# Mutational analysis of a minibinder against Kordiimonas TsaB

The target is TsaB from Kordiimonas, the type 1 dimerization subunit of the tRNA (adenosine(37)-N6)-threonylcarbamoyltransferase complex.

Target sequence: MLVLSIDTCEGFCSAAVVDVCDETGIRALASKSENLGRGHAERLLPMIEELLQAADKKYENLDRIAVVAGPGTFTGLRIGLSVARGLALALSVPAVGVSSLQALAASAKMSGTVHAILKGRGGQVFAQSFTCAEKDAFGTACTVPLSLGKPVNEDLSRVIDDTVPQGGHWIGSGLVGAGDLGAGINPEQISDVKAVCPIALACVGASLNPGENPAEPSYLREADAVRGKAVFEIAESR

Starting binder sequence: MSKKEPLEQLKKFYKDIFQPLFDRFLDSEDEFSEESIRAYRKFDELFFEGDGFADNAERHFNGDKGLYDRLVDRMEQ

Modelled complex:
Amino acid sequence: MLVLSIDTCEGFCSAAVVDVCDETGIRALASKSENLGRGHAERLLPMIEELLQAADKKYENLDRIAVVAGPGTFTGLRIGLSVARGLALALSVPAVGVSSLQALAASAKMSGTVHAILKGRGGQVFAQSFTCAEKDAFGTACTVPLSLGKPVNEDLSRVIDDTVPQGGHWIGSGLVGAGDLGAGINPEQISDVKAVCPIALACVGASLNPGENPAEPSYLREADAVRGKAVFEIAESR
Amino acid sequence: MSKKEPLEQLKKFYKDIFQPLFDRFLDSEDEFSEESIRAYRKFDELFFEGDGFADNAERHFNGDKGLYDRLVDRMEQ
């Protein structure tokens, strides 16, 4: 299965062309990550063309598009989602939406408990914990992280208090500048990886059911389902 | 015609419709303002709910010259 992955949920514009094979494992044919700040919309399609050329592949060779659906910046997410849906339409292939938190946990390339924490607004973070089983995924143990609970949008201090007793590893942009709040976490348990790896994203997207995981914006739909769809947006507008 | 035609039509739709709407309404420095949140919800209704992306792309492919202006009007509701 030849997968194109797309991540624009934060400041980076990232994509990869990955051959996911059940028998031979995962082969990254080409990948790029560029810290653009702005200009994702103008850069993303050219980047994909460069990657396909570098991989010696054509658009018609793609079997699936995997795209980060959120959480993340409102602007960045819609750029990636629009390109993914447009390519899926033009090529008649599935587009799979992948949680940024799940993709981030996969990017840790670790087994056991992984706490994915993404930067949010006003000292809050988006967080979700996973168990990562040792299976083949691009030559390491990380395959498709399994959720240990619903994602949350909470204060960083509460997320740290709730996750420290569980042990494991912490990953993501939400830990940058944690200062004293990170004091309960051994620095060796904090991953240096701060953003979604587009190769890990492709692996997760290859394993997900497209019908159950549409390429649509996710406003923490799982958290919204507990409190209603509008509650998250109302809380953030303040 | 070949498989290239759908990809070239998609690039034209992205350039002519999607990108200008995005730049006009969604390129905001404060994405959490009430104005920005309202714009993102309208955009999601136009492109990500149901068959909205495909329907608008098909209208553009078929030469609907008023499409952009109607989408601007809907964004401003």

Nothing here has been tested at the bench, and all structures and effects on binding are a model's predictions.

## 1. Phe53Gln

Phe53Gln, in the binder's third helix, is expected to hurt binding relative to the starting design. The original ring lies against target Ser82 and Gly86, where small residues leave a shallow stretch of helix for a large side chain to cover. A polar glutamine is probably a poor cover for this surface, although the mutant cannot be placed on the target reliably enough to tell. The starting sequence remains the working design.

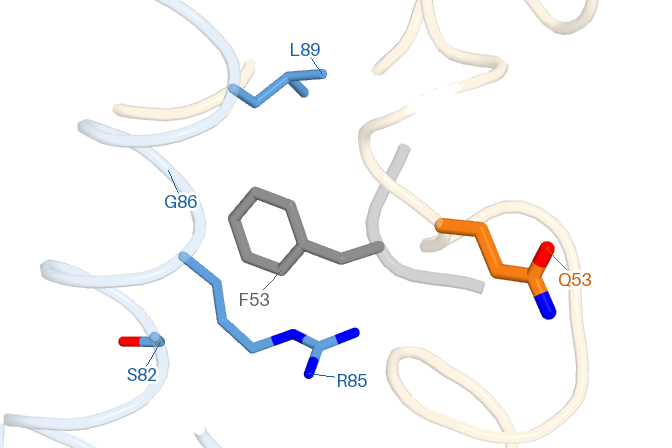
Phe53Gln overlaid on the earlier pose, with the old side chain in gray, the new one in orange, and target Ser82, Arg85, Gly86 and Leu89 in blue. Each close-up shows one of several predicted models, with close polar atoms joined by dashes; some don't hold up in repeat predictions, and the text doesn't count them.

## 2. Asp44Val and Phe53Thr

The calculation strongly disfavors Asp44Val combined with Phe53Thr, and neither is kept. Asp44, in the binder's second helix, forms a salt bridge with target Arg78 and a hydrogen bond with target Tyr219. Valine can make neither, and threonine at position 53 offers much less surface than the ring it replaces. Either loss could matter, but the mutant has no dependable pose and the two effects cannot be separated.

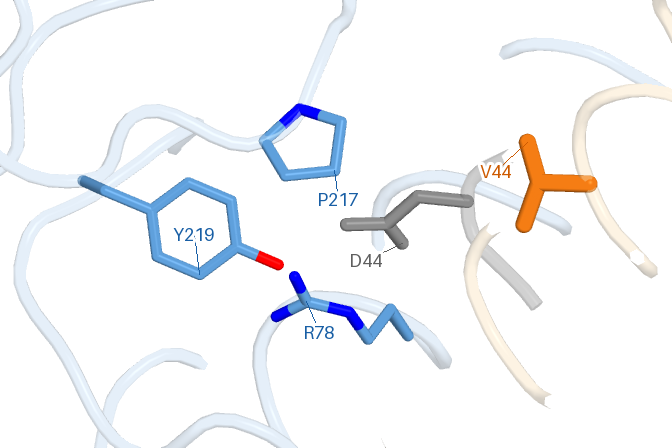
Asp44Val overlaid on the earlier pose, beside target Arg78, Pro217 and Tyr219.

## 3. Lys11His and Glu31Leu

With Lys11His and Glu31Leu, the design is less likely to bind, by the model, and the pair is dropped. Lys11, in the binder's first helix, gives up a salt bridge with target Glu49, and the histidine rests against target Leu45 instead. In the binder's loop, Glu31 lies against target Thr73 and Phe74 and hydrogen bonds to the Phe74 backbone, whereas leucine only grazes target Thr75. Two polar interactions disappear together, so either may account for the decline.

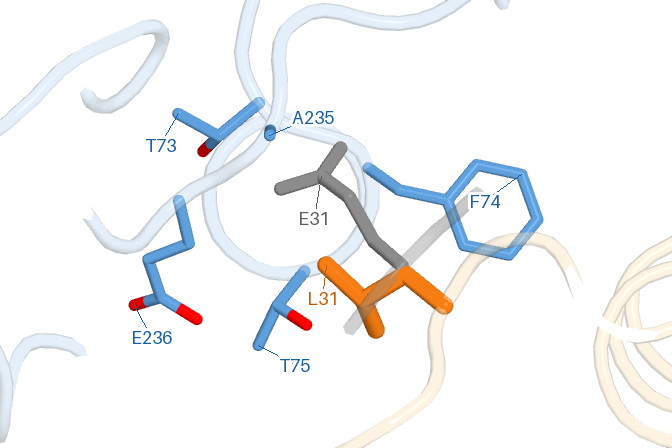
Glu31Leu, with target Thr73, Phe74 and Thr75 among the residues shown.

## 4. Tyr14Asn

Tyr14Asn is about level with the working design by the score and is not adopted. The tyrosine reaches from the first helix to target Val83, while the shorter asparagine finds no consistent partner. Elsewhere, binder Leu10 trades target Leu87 for Ala90, and the backbone of binder Gly50 gains a hydrogen bond to target Arg85. These adjustments may offset the loss, or the ring may contribute little at this stage.

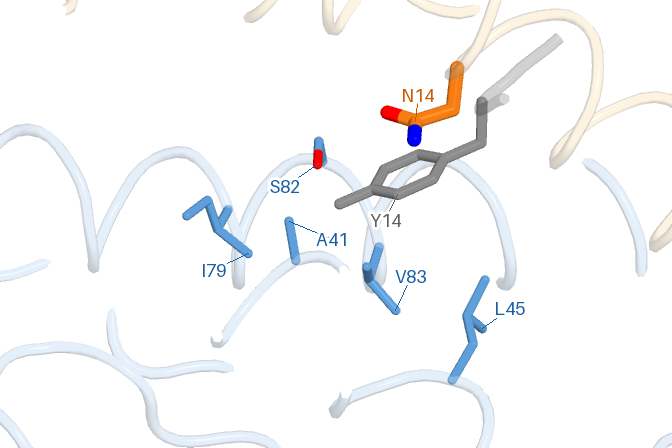
Tyr14Asn near target Ala41, Leu45, Ile79, Ser82 and Val83.

## 5. Pro6Arg and Leu10Phe

Pro6Arg and Leu10Phe, both in the first helix, are together expected to help greatly, and this mutant becomes the working design. Pro6 simply rests on target Ala90. Arginine keeps that contact and adds hydrogen bonds to the Ala90 backbone and to target Ser92, where a target helix ends and carbonyl groups tend to be free to accept them.

Leu10 covers target Gly86 and Leu87, and the larger phenylalanine extends that coverage to Leu45 and Val83. Binder Lys11 and Tyr14 also gain contacts with target Tyr59 and Ala41, respectively. Fuller nonpolar packing and new hydrogen bonds are both plausible sources of the gain, but neither mutation is tested alone.

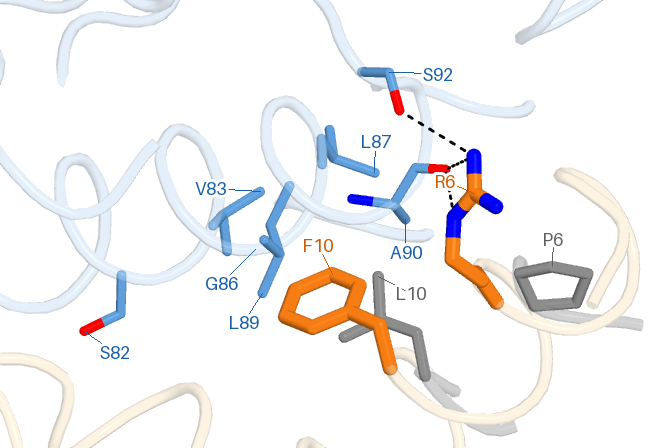
Leu10Phe and Pro6Arg, with target residues including Val83, Gly86, Leu87, Ala90 and Ser92.

## 6. Phe53Glu

By the score, Phe53Glu is inferior to the new working design, which therefore keeps Phe53. Glutamate gives up the ring's contacts with target Ser82 and Gly86 and makes no lasting ones of its own. The binder also shifts, gaining contacts with target Ala41, Glu42 and Arg78 but losing others, including the hydrogen bond from its Leu26 backbone to target Thr75. As with glutamine, the likely cause is a polar group where the target suits a broad nonpolar face.

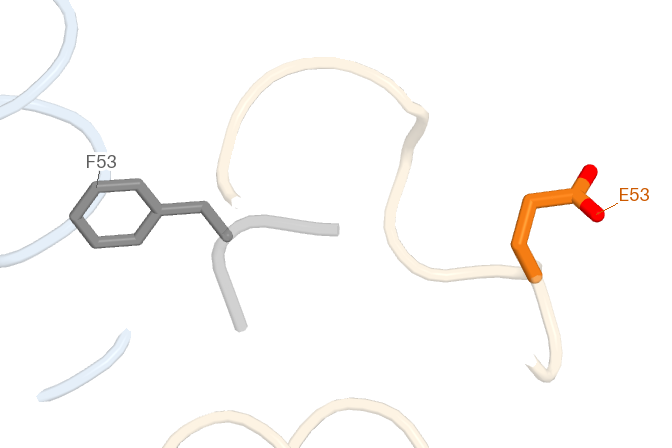
Phe53Glu with the old binder overlaid on the new pose, where no target residue is near enough to be drawn.

## 7. Phe32Tyr

The calculation is indifferent to Phe32Tyr, and the working design stands. In this comparison the loop phenylalanine contacts target Arg121, while tyrosine contacts both Arg121 and Phe74. Neighboring binder Glu31 gains a hydrogen bond to the backbone of target Thr75. The site appears to have room for a hydroxyl group, but the added contacts bring no evident advantage.

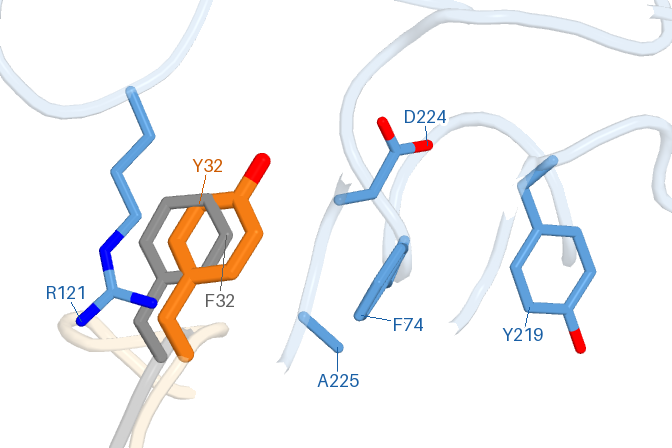
Phe32Tyr near target Phe74, Arg121, Tyr219, Asp224 and Ala225.

## 8. Leu7Arg

Leu7Arg is expected neither to help nor to hurt, and is not carried forward. Leucine at this first-helix position touches target Tyr59 and Ala90. Arginine retains Tyr59 and exchanges Ala90 for a salt bridge with target Glu60. Its long aliphatic stem and charged tip may suit this mixed surface about as well as leucine does.

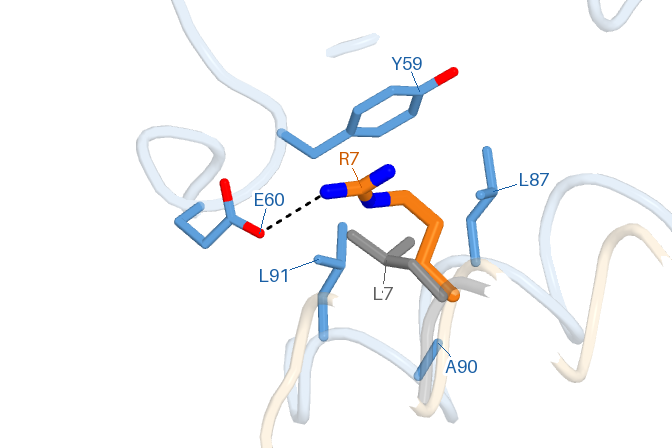
Leu7Arg among target Tyr59, Glu60, Leu87, Ala90 and Leu91.

## 9. Lys4Arg

The Lys4Arg mutant is about as likely to bind as the working design, by the model, so lysine stays. Both side chains, near the start of the first helix, only brush target Glu60. An even result is consistent with preserving the charge at the rim of the interface.

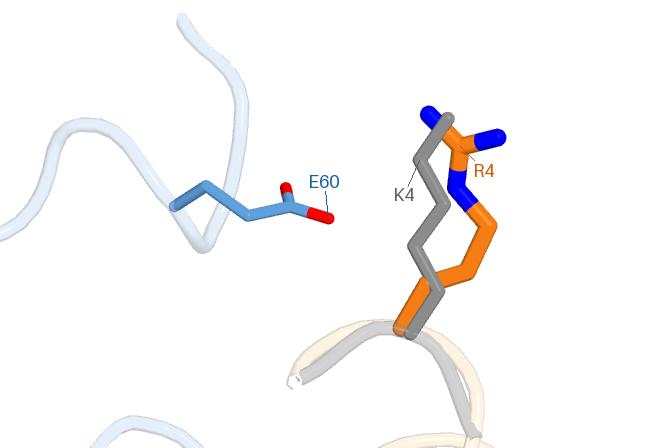
Lys4Arg beside target Glu60.

## 10. Asp51Asn

Asp51Asn makes no appreciable difference to the score and is set aside. The position lies in the loop between the binder's second and third helices, and neither side chain holds a contact with the target. Its negative charge appears dispensable.

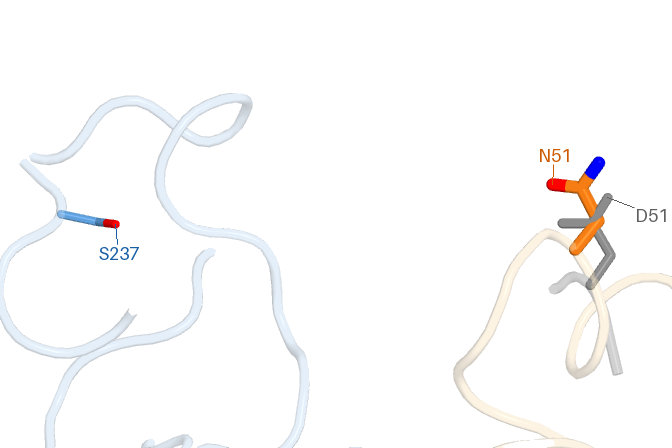
Asp51Asn shown with target Ser237.

## 11. Ile37Val and Asp51Leu

Ile37Val together with Asp51Leu is disfavored by the calculation, leaving the working design unchanged. Ile37, in the second helix, only skims target Phe74 and Arg227, while valine settles against Phe74. Leucine at position 51 reaches target Leu89, where aspartate has no partner.

The binder moves as well. Its Phe47 gains target Ser82, but its Lys3, Leu7 and Phe10 lose target Glu60, Ala90 and Leu45, respectively. Loosening along the first helix may outweigh the new contacts, although the shift cannot be assigned to one mutation.

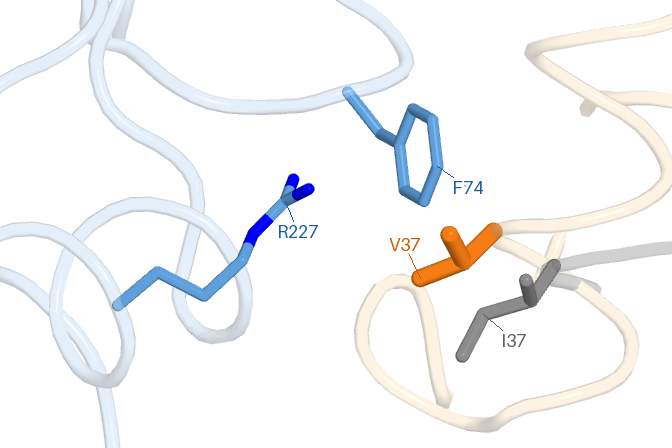
Ile37Val near target Phe74 and Arg227.

## 12. Gln19His

Gln19His is neutral in the calculation and is not retained. Glutamine, in the first helix, contacts target Ala41, and histidine contacts both Ala41 and Glu42. Binder Glu29 gains a salt bridge with target Arg38, while binder Tyr14 loses its contact with Ala41. These exchanges may roughly cancel.

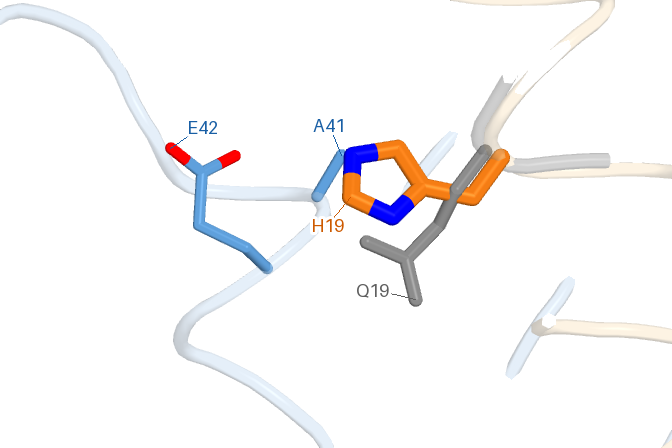
Gln19His beside target Ala41 and Glu42.

## 13. Leu7Val

Leu7Val is superior by the score and enters the working design. Valine keeps the contact with target Tyr59 and meets Leu91 in place of Ala90. Farther away, binder Phe53 adds target Arg85 and Leu89, and binder Phe22 moves from target Thr75 to Arg78, while binder Gln19 and Phe48 each lose a contact. A compact side chain may let the binder seat more comfortably than either leucine or arginine allows, though the contacts do not single out a cause.

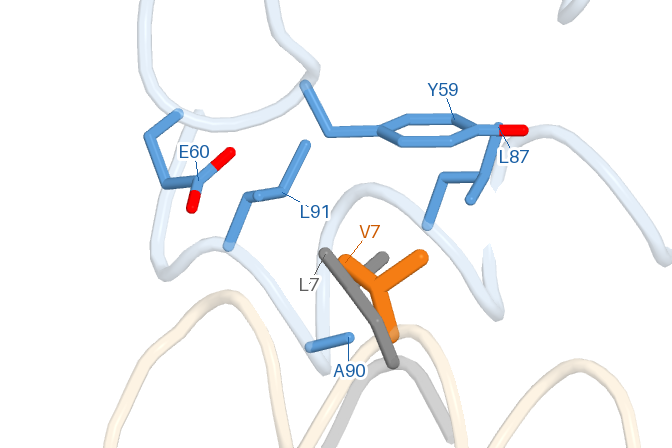
Leu7Val among target Tyr59, Glu60, Leu87, Ala90 and Leu91.

## 14. Glu31Leu

On its own, Glu31Leu is expected to hurt binding, and glutamate is kept. The contacts with target Thr73 and Phe74, including the hydrogen bond to the Phe74 backbone, give way to glancing touches on Phe74 and Thr75. Binder Phe22 and Phe48 revert to their earlier partners, and Phe53 loses target Leu89.

Target Phe74 lies at the start of a helix, where exposed backbone amides generally suit a carboxylate and gain little from leucine. This mutation could therefore explain at least part of the decline in mutant 3.

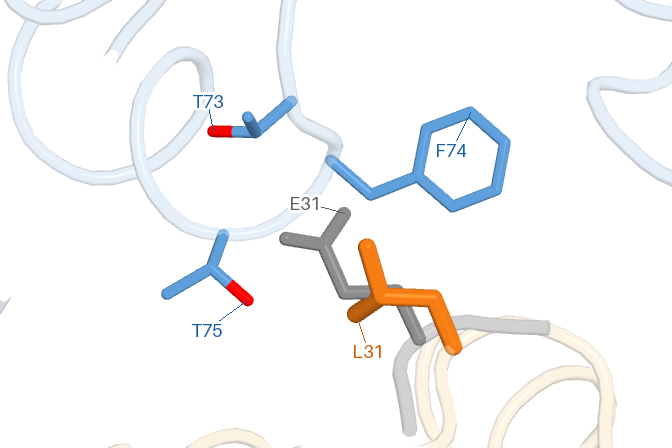
Glu31Leu next to target Thr73, Phe74 and Thr75.

## 15. Phe18Leu

Phe18Leu makes the design more likely to bind, by the model, and is carried forward. The first-helix phenylalanine sits against target Ser82, which leucine scarcely reaches. Binder Gln19 regains target Ala41, and binder Phe53 loses target Leu89. The contacts do not explain the gain, though relief of crowding by the smaller side chain is one possibility.

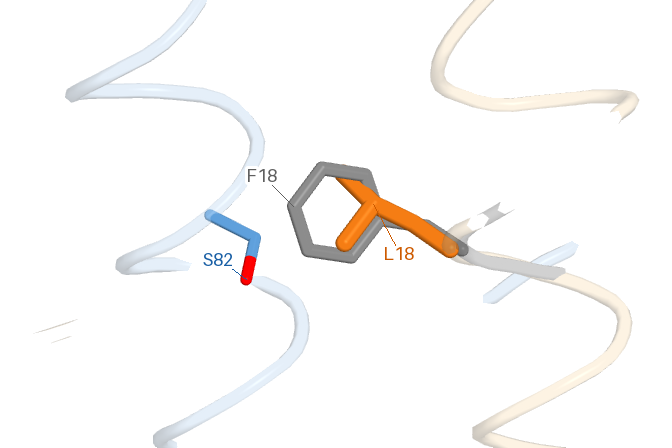
Phe18Leu beside target Ser82.

## 16. Lys11Gln

Lys11Gln is neither favored nor disfavored by the calculation, and the working design keeps lysine. The salt bridge with target Glu49 is replaced by hydrogen bonds to Glu49 and Tyr59, while binder Phe10 loses target Leu45. A neutral polar side chain can apparently stand in for the charge here.

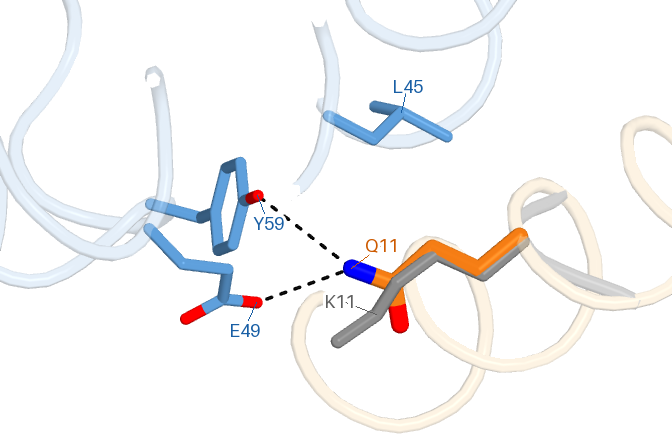
Lys11Gln near target Leu45, Glu49 and Tyr59.

## 17. Phe32Asp and Tyr40Leu

The combination of Phe32Asp and Tyr40Leu is comparable to the working design by the score and is not adopted. Aspartate loses the ring's contact with target Phe74 but stays against Arg121 and forms a salt bridge with it. In the second helix, leucine keeps the tyrosine's contact with target Phe74, loses the packing and hydrogen bond with Thr75, and adds Arg78.

Binder Leu26 now rests on target Thr75, and binder Glu31 also pairs with Arg121. The new interactions may compensate for the two missing rings, but the separate effects are unknown.

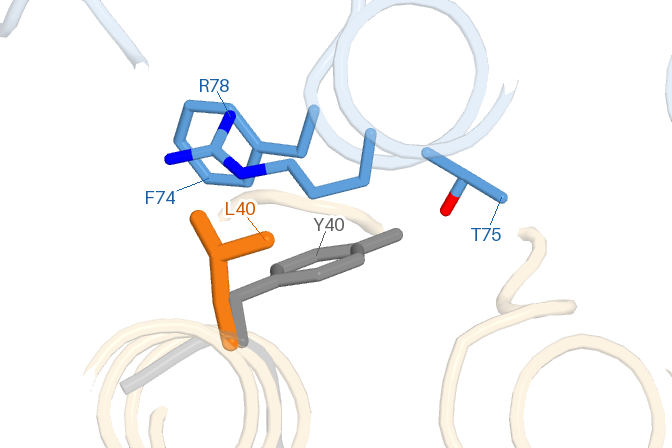
Tyr40Leu near target Phe74, Thr75 and Arg78.

## Final design and target preferences

The best design is mutant 15, which carries Pro6Arg, Leu7Val, Leu10Phe and Phe18Leu. It is far superior to the start by the score, and its interface is predicted with confidence.

Final binder sequence: MSKKERVEQFKKFYKDILQPLFDRFLDSEDEFSEESIRAYRKFDELFFEGDGFADNAERHFNGDKGLYDRLVDRMEQ

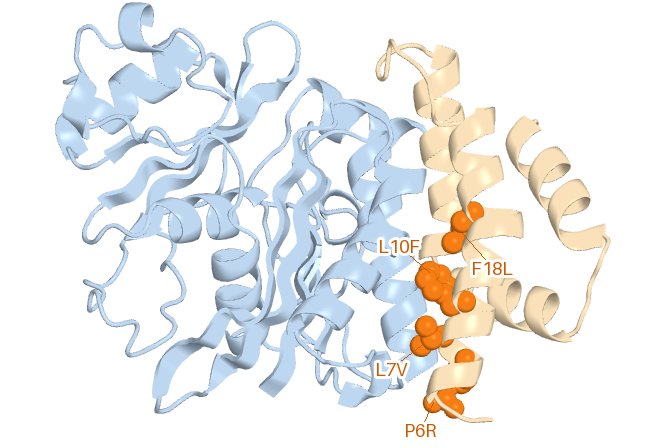
The final complex, with the target in pale blue, the binder in pale orange, and side chains that differ from the start as orange spheres.

The predictions favor nonpolar coverage of the target helix that includes Arg78 through Leu91. Binder Phe10 spans target Leu45, Val83, Gly86 and Leu87, and is favored in combination with Arg6, a hydrogen bond donor to the target's Ala90 backbone. Binder Phe53 covers target Ser82, Arg85 and Gly86, and every mutant with a polar replacement there is disfavored. Binder Phe22, Phe43 and Phe48 line the same helix but are untested. Larger is not always preferred, since valine is favored over leucine at binder position 7 and leucine over phenylalanine at position 18.

Around this core, the model favors matched polar groups, most clearly binder Glu31 at the backbone of target Phe74. Binder Asp44 pairs with target Arg78 and Tyr219 and appears worth keeping, though it is changed only in a double mutant. Binder position 11 accepts lysine or glutamine opposite target Glu49, and positions 4, 14, 19, 32 and 51 tolerate the single mutations tried. The predictions argue against a polar residue at position 53, against leucine in place of the acid at position 31, and, more tentatively, against added peripheral contacts that come at the expense of the first helix.